Improving a minibinder against an Acinetobacter Gp49 family protein

The target was a Gp49 family protein from Acinetobacter.

Target sequence: MNQKFEKEIQDKSLNAPRLTPDHVESKVQAIRYLTGDVAPIFAHEDYFAKEDKSTPCLTICILTLENGFTVTGESACASPENFDKLIGQKLAYENALNKIWQLEGYLLKEQLYRTSKQIE

Starting binder sequence: SISSEEFADFRRKAREEIAKLEAQVPDPQSRDIARQILQMAESSENRDIAVQLYKAAIVVLLEGALEARLRSQ

Co-folded model of the target and the binder:
Amino acid sequence: MNQKFEKEIQDKSLNAPRLTPDHVESKVQAIRYLTGDVAPIFAHEDYFAKEDKSTPCLTICILTLENGFTVTGESACASPENFDKLIGQKLAYENALNKIWQLEGYLLKEQLYRTSKQIE
Amino acid sequence: SISSEEFADFRRKAREEIAKLEAQVPDPQSRDIARQILQMAESSENRDIAVQLYKAAIVVLLEGALEARLRSQ
Repeated sequence: MNQKFEKEIQDKSLNAPRLTPDHVESKVQAIRYLTGDVAPIFAHEDYFAKEDKSTPCLTICILTLENGFTVTGESACASPENFDKLIGQKLAYENALNKIWQLEGYLLKEQLYRTSKQIE
Repeated sequence: SISSEEFADFRRKAREEIAKLEAQVPDPQSRDIARQILQMAESSENRDIAVQLYKAAIVVLLEGALEARLRSQ
């Protein structure tokens, strides 16, 4: 009884889909980027009205998944004069994507667990 | 860099504005995105970065409120 149960779990694990970068990225329906310097509406306060070289550069990536769930990631550079828009976007995207990796990893483990509990 | 006193005042105002705007945004995705960014701001150890994160949360909510108004007209 227990040996048959364990074998069925092994067979299903061997045939289960593994997480790949393509699989994880396939969950993303929409991508949006924000930078910290593009929020001037709130900056009617004087100390935010002018450019400041000491201000850290921030990029935020917002991912909307195909099921409507949202995931965000961020990156910041230490020096605004070294800010590169594309690098900031890439790092923020990777930060957000890593959260999807964690969610998909949890879902895969939970699905395998539920299958093992249904097998007597 | 923003001083501790300036940051405390900014944070109070930003929290109030976020709460006000959230009530005007019917789209749950926009609210959820703003809440995630707000959590980043609340947990940030860098005050200058936190200020930018609060601003980003406000921008997301402002856009959601404006989009709702435009679609209802």

Nothing here was measured; every structure and every effect on binding is a computed prediction.

The first mutant changed the binder by D32L, and predicted binding was greatly reduced. In the starting design, D32 on helix 2 made a hydrogen bond to the target's T70. A leucine side chain cannot form that bond, which may explain the loss, although the mutant could not be placed reliably on the target. The starting design remained the current lead.

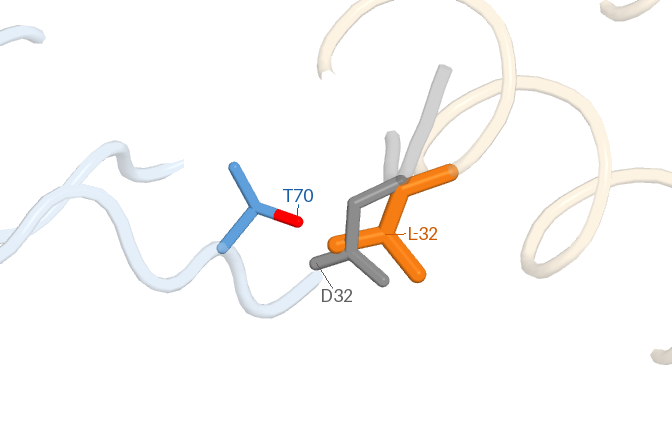
D32L beside the target's T70, with the old side chain in gray, the new one in orange and the target's residues in blue. Each close-up shows one of several predicted models, with close polar atoms joined by dashes; the text counts only contacts that most of the models share.

E63F, on helix 3, was also predicted to impair binding severely. The glutamate had formed a salt bridge with the target's R32. No trustworthy complex emerged with phenylalanine, so the new contacts were unknown, but an uncharged ring would presumably leave the arginine without its negative partner.

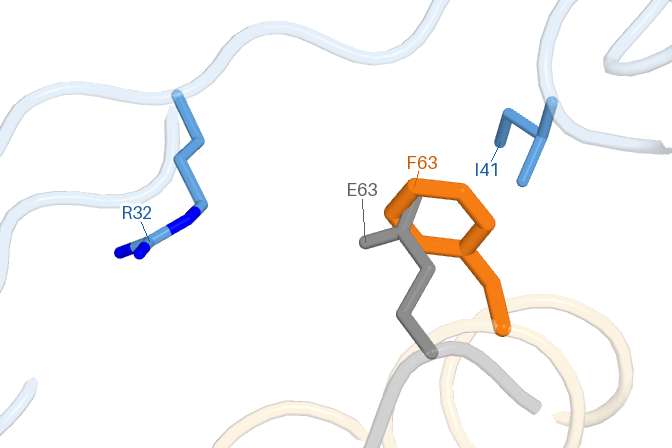
E63F with the target's R32 and I41.

With M40T, on helix 2, predicted binding improved. Methionine had stretched across the target's T72, G73 and E74, whereas threonine touched only E74, and the binder's Q36 lost a hydrogen bond to the T72 side chain. A small polar residue may suit this polar stretch of strand, but the contacts alone did not explain the gain. This mutant became the current lead.

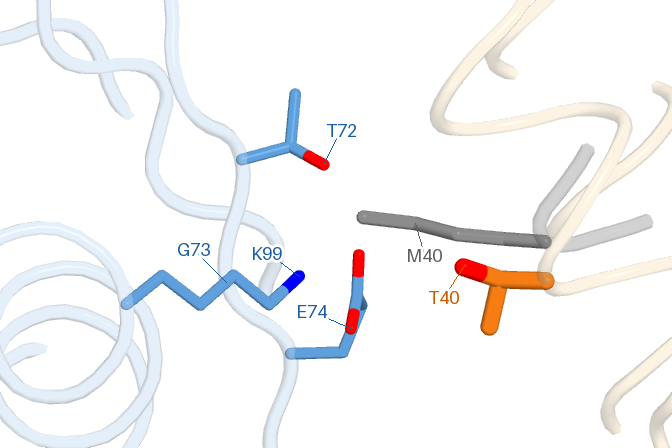
M40T with the target's T72, G73, E74 and K99.

The I37P mutant was predicted to bind far worse than the current lead. I37 had rested against the target's I60, and with proline there was no dependable binding arrangement. Proline lacks the backbone NH that a helix needs, so it probably distorted helix 2 as well as removing a hydrophobic contact.

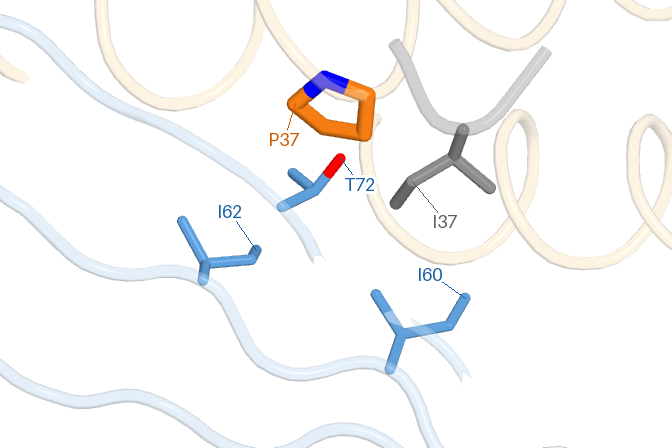
I37P near the target's I60, I62 and T72.

Combining F10L on helix 1 with Q36N on helix 2 sharply reduced predicted binding. F10 had lain against the target's F48, while leucine found no lasting partner. Q36 had hydrogen-bonded to the backbone of the target's T70 and T72 and to the T70 side chain; the shorter asparagine kept only the T70 backbone bond. The binder also shifted, separating its K13 from the target's Y47 and breaking its D32 bond to T70. Lost reach at either position could have contributed.

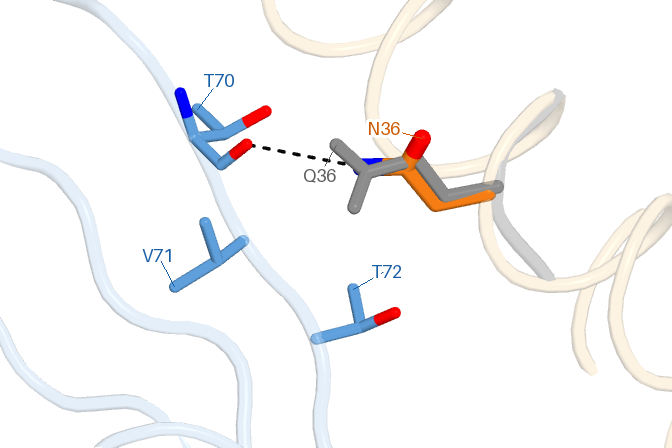
Q36N along the target's T70, V71 and T72.

I33V on helix 2, together with E63D, was expected to hurt binding. Valine still touched the target's I62 and T70, and aspartate still formed the salt bridge to its R32, so no missing contact accounted for the result. Each new side chain is one carbon smaller, which may have loosened the fit.

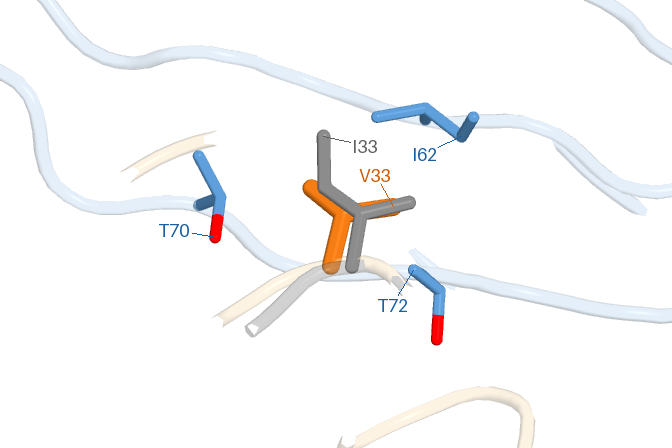
I33V facing the target's I62, T70 and T72.

Pairing I33V with Q29L, also on helix 2, reduced predicted binding too. Leucine stayed against the target's T70 but could not replace glutamine's hydrogen bond to the G68 backbone, while valine again kept the isoleucine's partners. The missing bond was a plausible cost, although I33V appeared in both of these mutants and could not be ruled out.

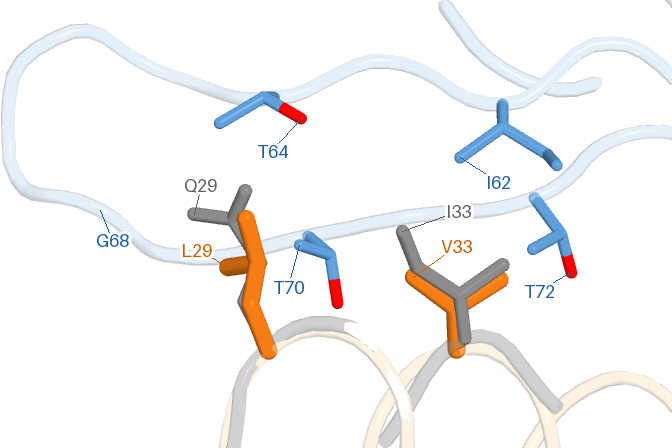
Q29L and I33V with the target's I62, G68 and T70.

L53Q, on helix 3, was predicted to impair binding. Leucine had nestled against the target's L58 and I60. Glutamine instead hydrogen-bonded to the target's E74, and the binder's Q36 regained its bond to the T72 side chain. Extra hydrogen bonds need not be a net gain, and here they probably did not repay the cost of putting a polar amide beside a hydrophobic patch.

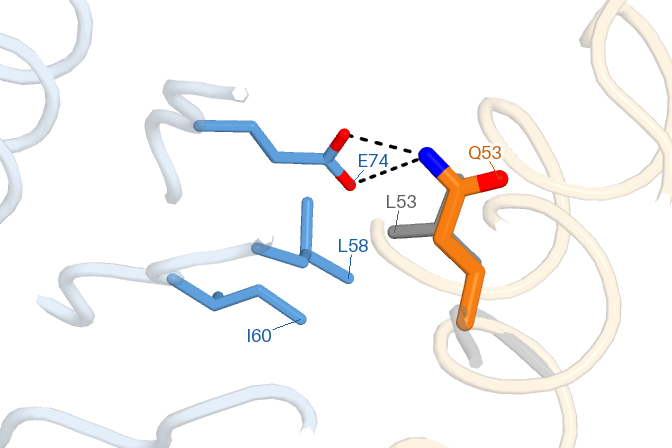
L53Q with the target's L58, I60 and E74.

A mutant with Q52H and A56R, both on helix 3, was predicted to bind much worse. Q52 had contacted the target's G36, and A56 had only grazed its L34 and I60. The mutant's placement was too uncertain to interpret. A long, charged arginine would seem poorly suited to those hydrophobic neighbours, but the histidine may have shared the blame.

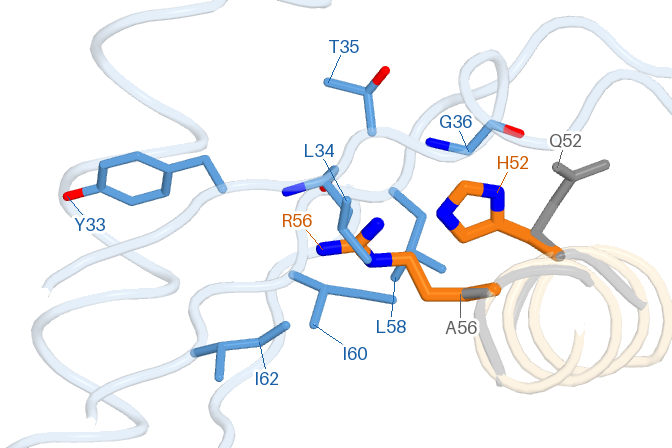
Q52H and A56R, laid onto the earlier design's pose, with the target's L34, G36, L58 and I60.

K55V with A56F, again on helix 3, left predicted binding essentially unchanged. Phenylalanine reached much further than alanine, meeting the target's L34, T35, G36, L58 and I60. Valine traded the lysine's salt bridge with the target's D52 for contact with A39 and F48, and the binder's I58 lost touch with F48. Gains and losses may have cancelled, and the current lead stayed as it was.

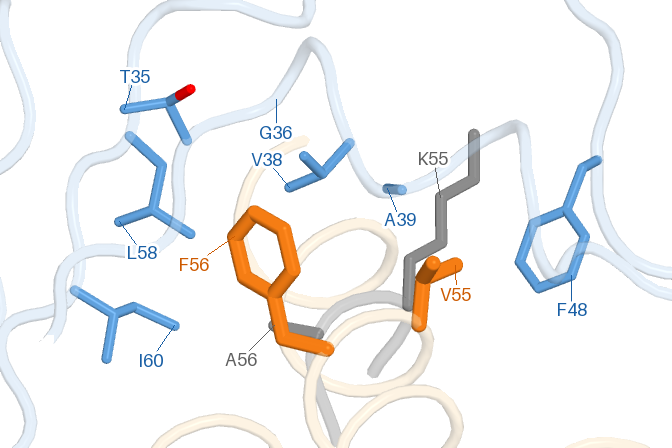
K55V and A56F among the target's T35, G36, A39, F48, L58 and I60.

When A56F was combined with K13H on helix 1, predicted binding improved. F56 spread over the target's L34, T35, V38, L58 and I60, plausibly filling hydrophobic space that alanine had left open. Histidine touched the target's Y47 and F48, where lysine had reached only Y47. The binder's D9 and the backbone of its F10 also gained hydrogen bonds to Y47, and its K55 met the target's F42. Neither change was tested alone, so the credit could not be divided. Both joined M40T in the current lead.

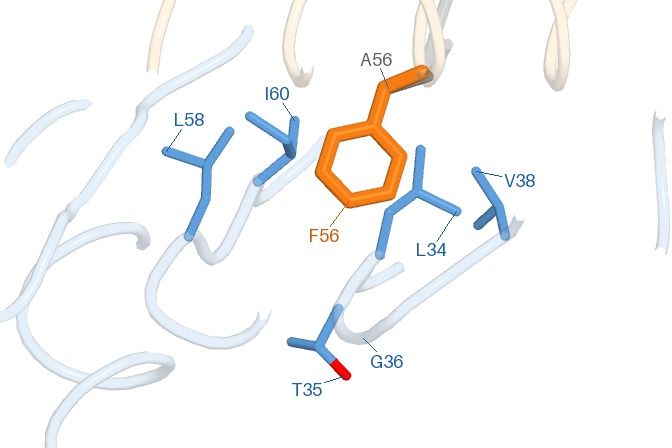
A56F with the target's L34, T35, V38, L58 and I60.

Q36H was expected to hurt binding. Histidine preserved the hydrogen bonds to the backbone and side chain of the target's T70 but lost the one to the T72 backbone, and the binder's D32 let go of T70. Glutamine's flexible amide can donate and accept bonds along a strand edge, a geometry that the ring apparently could not match.

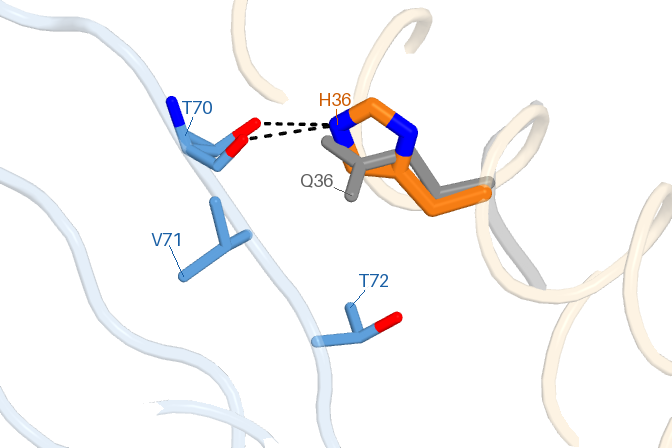
Q36H beside the target's T70, V71 and T72.

Predicted binding fell steeply with F10D and D32Y. Aspartate kept contact with the target's F48 and bonded to the A49 backbone, but gave up F10's interactions with Y47. Tyrosine lay against the target's F69 and T70 without D32's hydrogen bond. Nearby contacts rearranged too: the binder's H13 gained a bond to the Y47 backbone while D9 lost its bond to Y47. The new interactions seemingly could not replace the aromatic packing and original bonds.

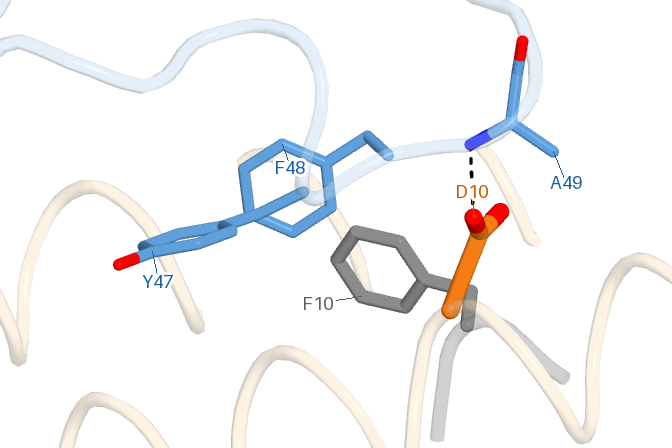
F10D with the target's Y47, F48 and A49.

The mutant carrying H13L and E63L was predicted to bind far worse. Neither leucine engaged the target consistently, so the histidine's contacts with Y47 and F48 and the glutamate's salt bridge to R32 all disappeared. The binder's D9 and F10 also lost their bonds to Y47, and its L62 left the target's F42. Added hydrophobicity probably offers little when the side chain has nothing to rest on.

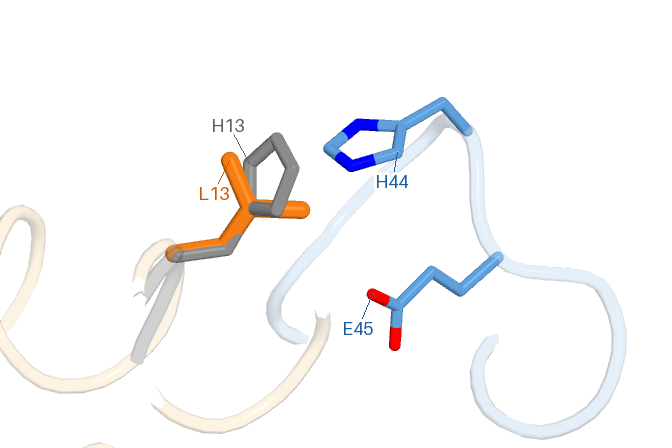
H13L near the target's H44 and E45, with the old binder laid onto the new pose.

V59A and E63H, both on helix 3, were predicted to impair binding heavily. Valine had touched the target's V38, I41 and F42, and the smaller alanine no longer reached I41. Histidine made no persistent contact in place of the salt bridge to the target's R32. As before, losing that bridge accompanied a large drop, though thinner packing may have added to it.

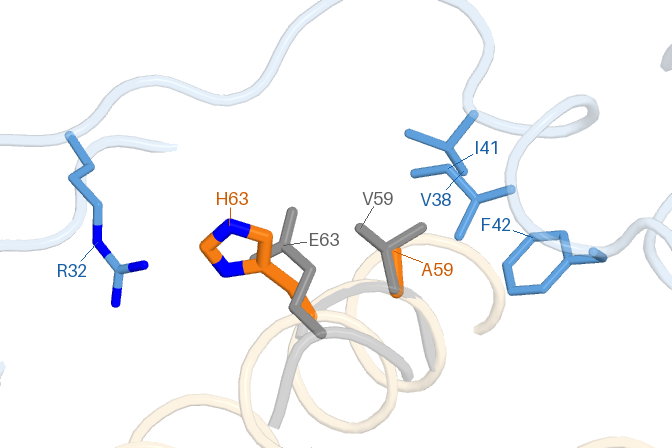
V59A and E63H with the target's R32, V38, I41 and F42.

E17R on helix 1, together with L53A, was expected to help binding. E17 had sat close to the target's E45, a like charge. Arginine kept the contact with F48 and formed a salt bridge with the target's D46, plausibly turning repulsion into attraction. Alanine only brushed the target's L58, on which leucine had rested. Elsewhere, the binder's Q36 bonded to the T72 side chain, its I49 reached A76 and its Q52 bonded to the C57 backbone, while the F10 bond to Y47 and the K55 contact with F42 were lost. Alanine may have allowed a closer fit, or its cost may simply have been outweighed. Both changes entered the current lead.

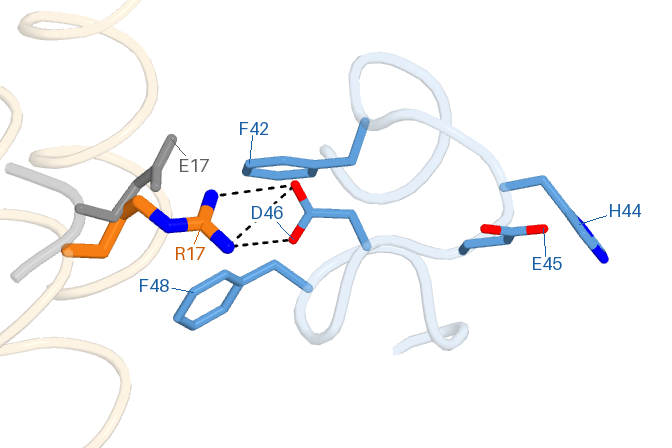
E17R with the target's E45, D46 and F48.

With I37S and Q52R, predicted binding was drastically reduced. I37 had covered the target's I60, and Q52 had been hydrogen-bonding to the backbone of its T55, C57 and L58. The mutant yielded no credible bound structure. Serine would likely forfeit the hydrophobic contact, and arginine may have been unable to reproduce the amide's bonding pattern.

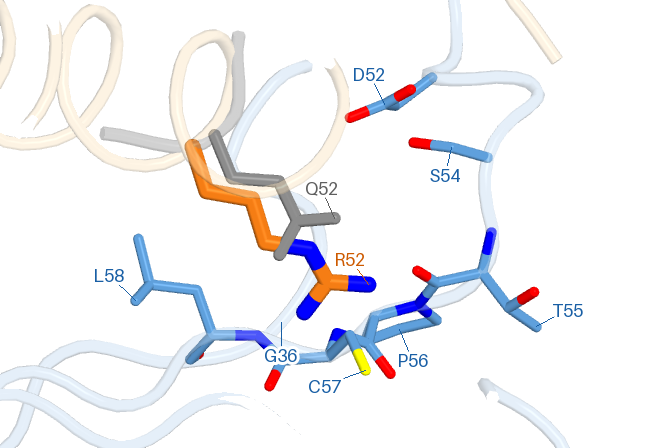
Q52R, laid onto the earlier design's pose, with the target's T55, P56, C57 and L58.

I49V, on helix 3, made no clear difference to predicted binding. Valine kept the isoleucine's contacts with the target's L58 and A76 but not C57, while the binder's Q52 picked up the target's P56. This position seemed to tolerate a slightly smaller hydrophobic residue, but the change was not carried forward.

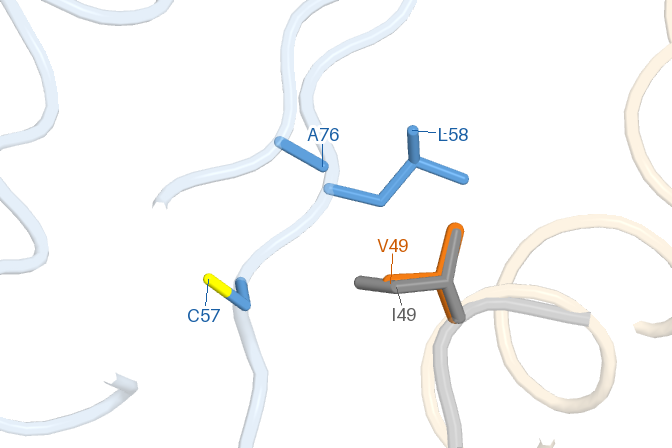
I49V with the target's C57, L58 and A76.

The combination of K55E and E63D was predicted to bind worse than the current lead. Lysine had touched the target's V38, whereas glutamate lay against F48, and the binder's D48 lost contact with the target's S54. Aspartate retained the salt bridge to R32. A new negative charge near the target's acidic D37 and D52 may have been unfavorable, but E63D could also have contributed.

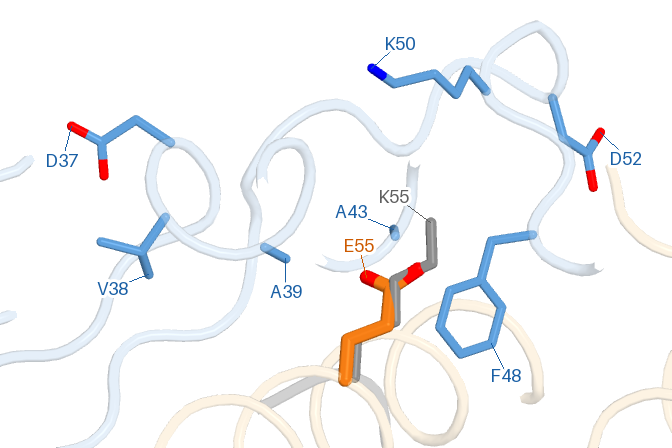
K55E with the target's D37, V38, F48 and D52.

The best design overall carried K13H, E17R, M40T, L53A and A56F, and it was predicted to bind far better than the starting design, with a confidently modelled interface.

Final binder sequence: SISSEEFADFRRHARERIAKLEAQVPDPQSRDIARQILQTAESSENRDIAVQAYKFAIVVLLEGALEARLRSQ

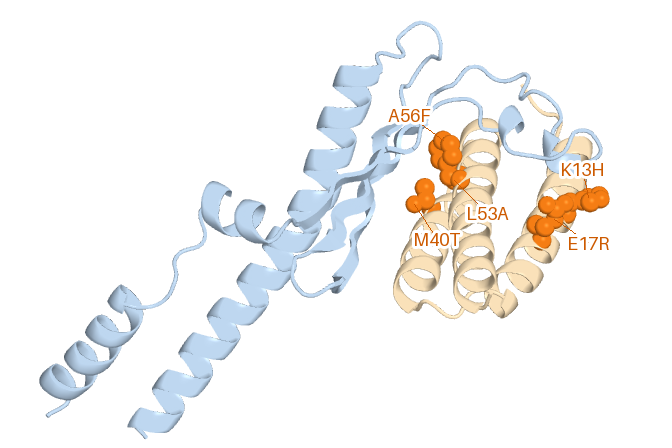
The whole final complex, with the target in pale blue, the binder in pale orange and the changed side chains as orange spheres.

For this target, the predictions favored a hydrophobic centre surrounded by well-placed polar groups. At the centre, the binder's I33 and I37 covered the target's I62 and I60, a large aromatic at binder position 56 spanned L34, V38, L58 and I60, and the binder's I58, V59 and L62 lay over V38, I41, F42 and F48. On helix 1, the preferred design had rings at positions 10 and 13 near the target's Y47 and F48, and a positive charge at 17 beside its E45 and D46. Many of these preferences came from paired changes and remain tentative.

Among the binder's polar residues, the predictions favored D32, Q36 and the small T40 along the target strand from T70 to E74, glutamines at 29 and 52 for bonds to the target's backbone, and glutamate at 63 opposite the target's R32. They argued against removing that salt bridge, replacing hydrogen-bonding side chains with hydrophobic ones, putting proline into helix 2, and bringing polar or charged groups onto the target's hydrophobic patch around L58 and I60.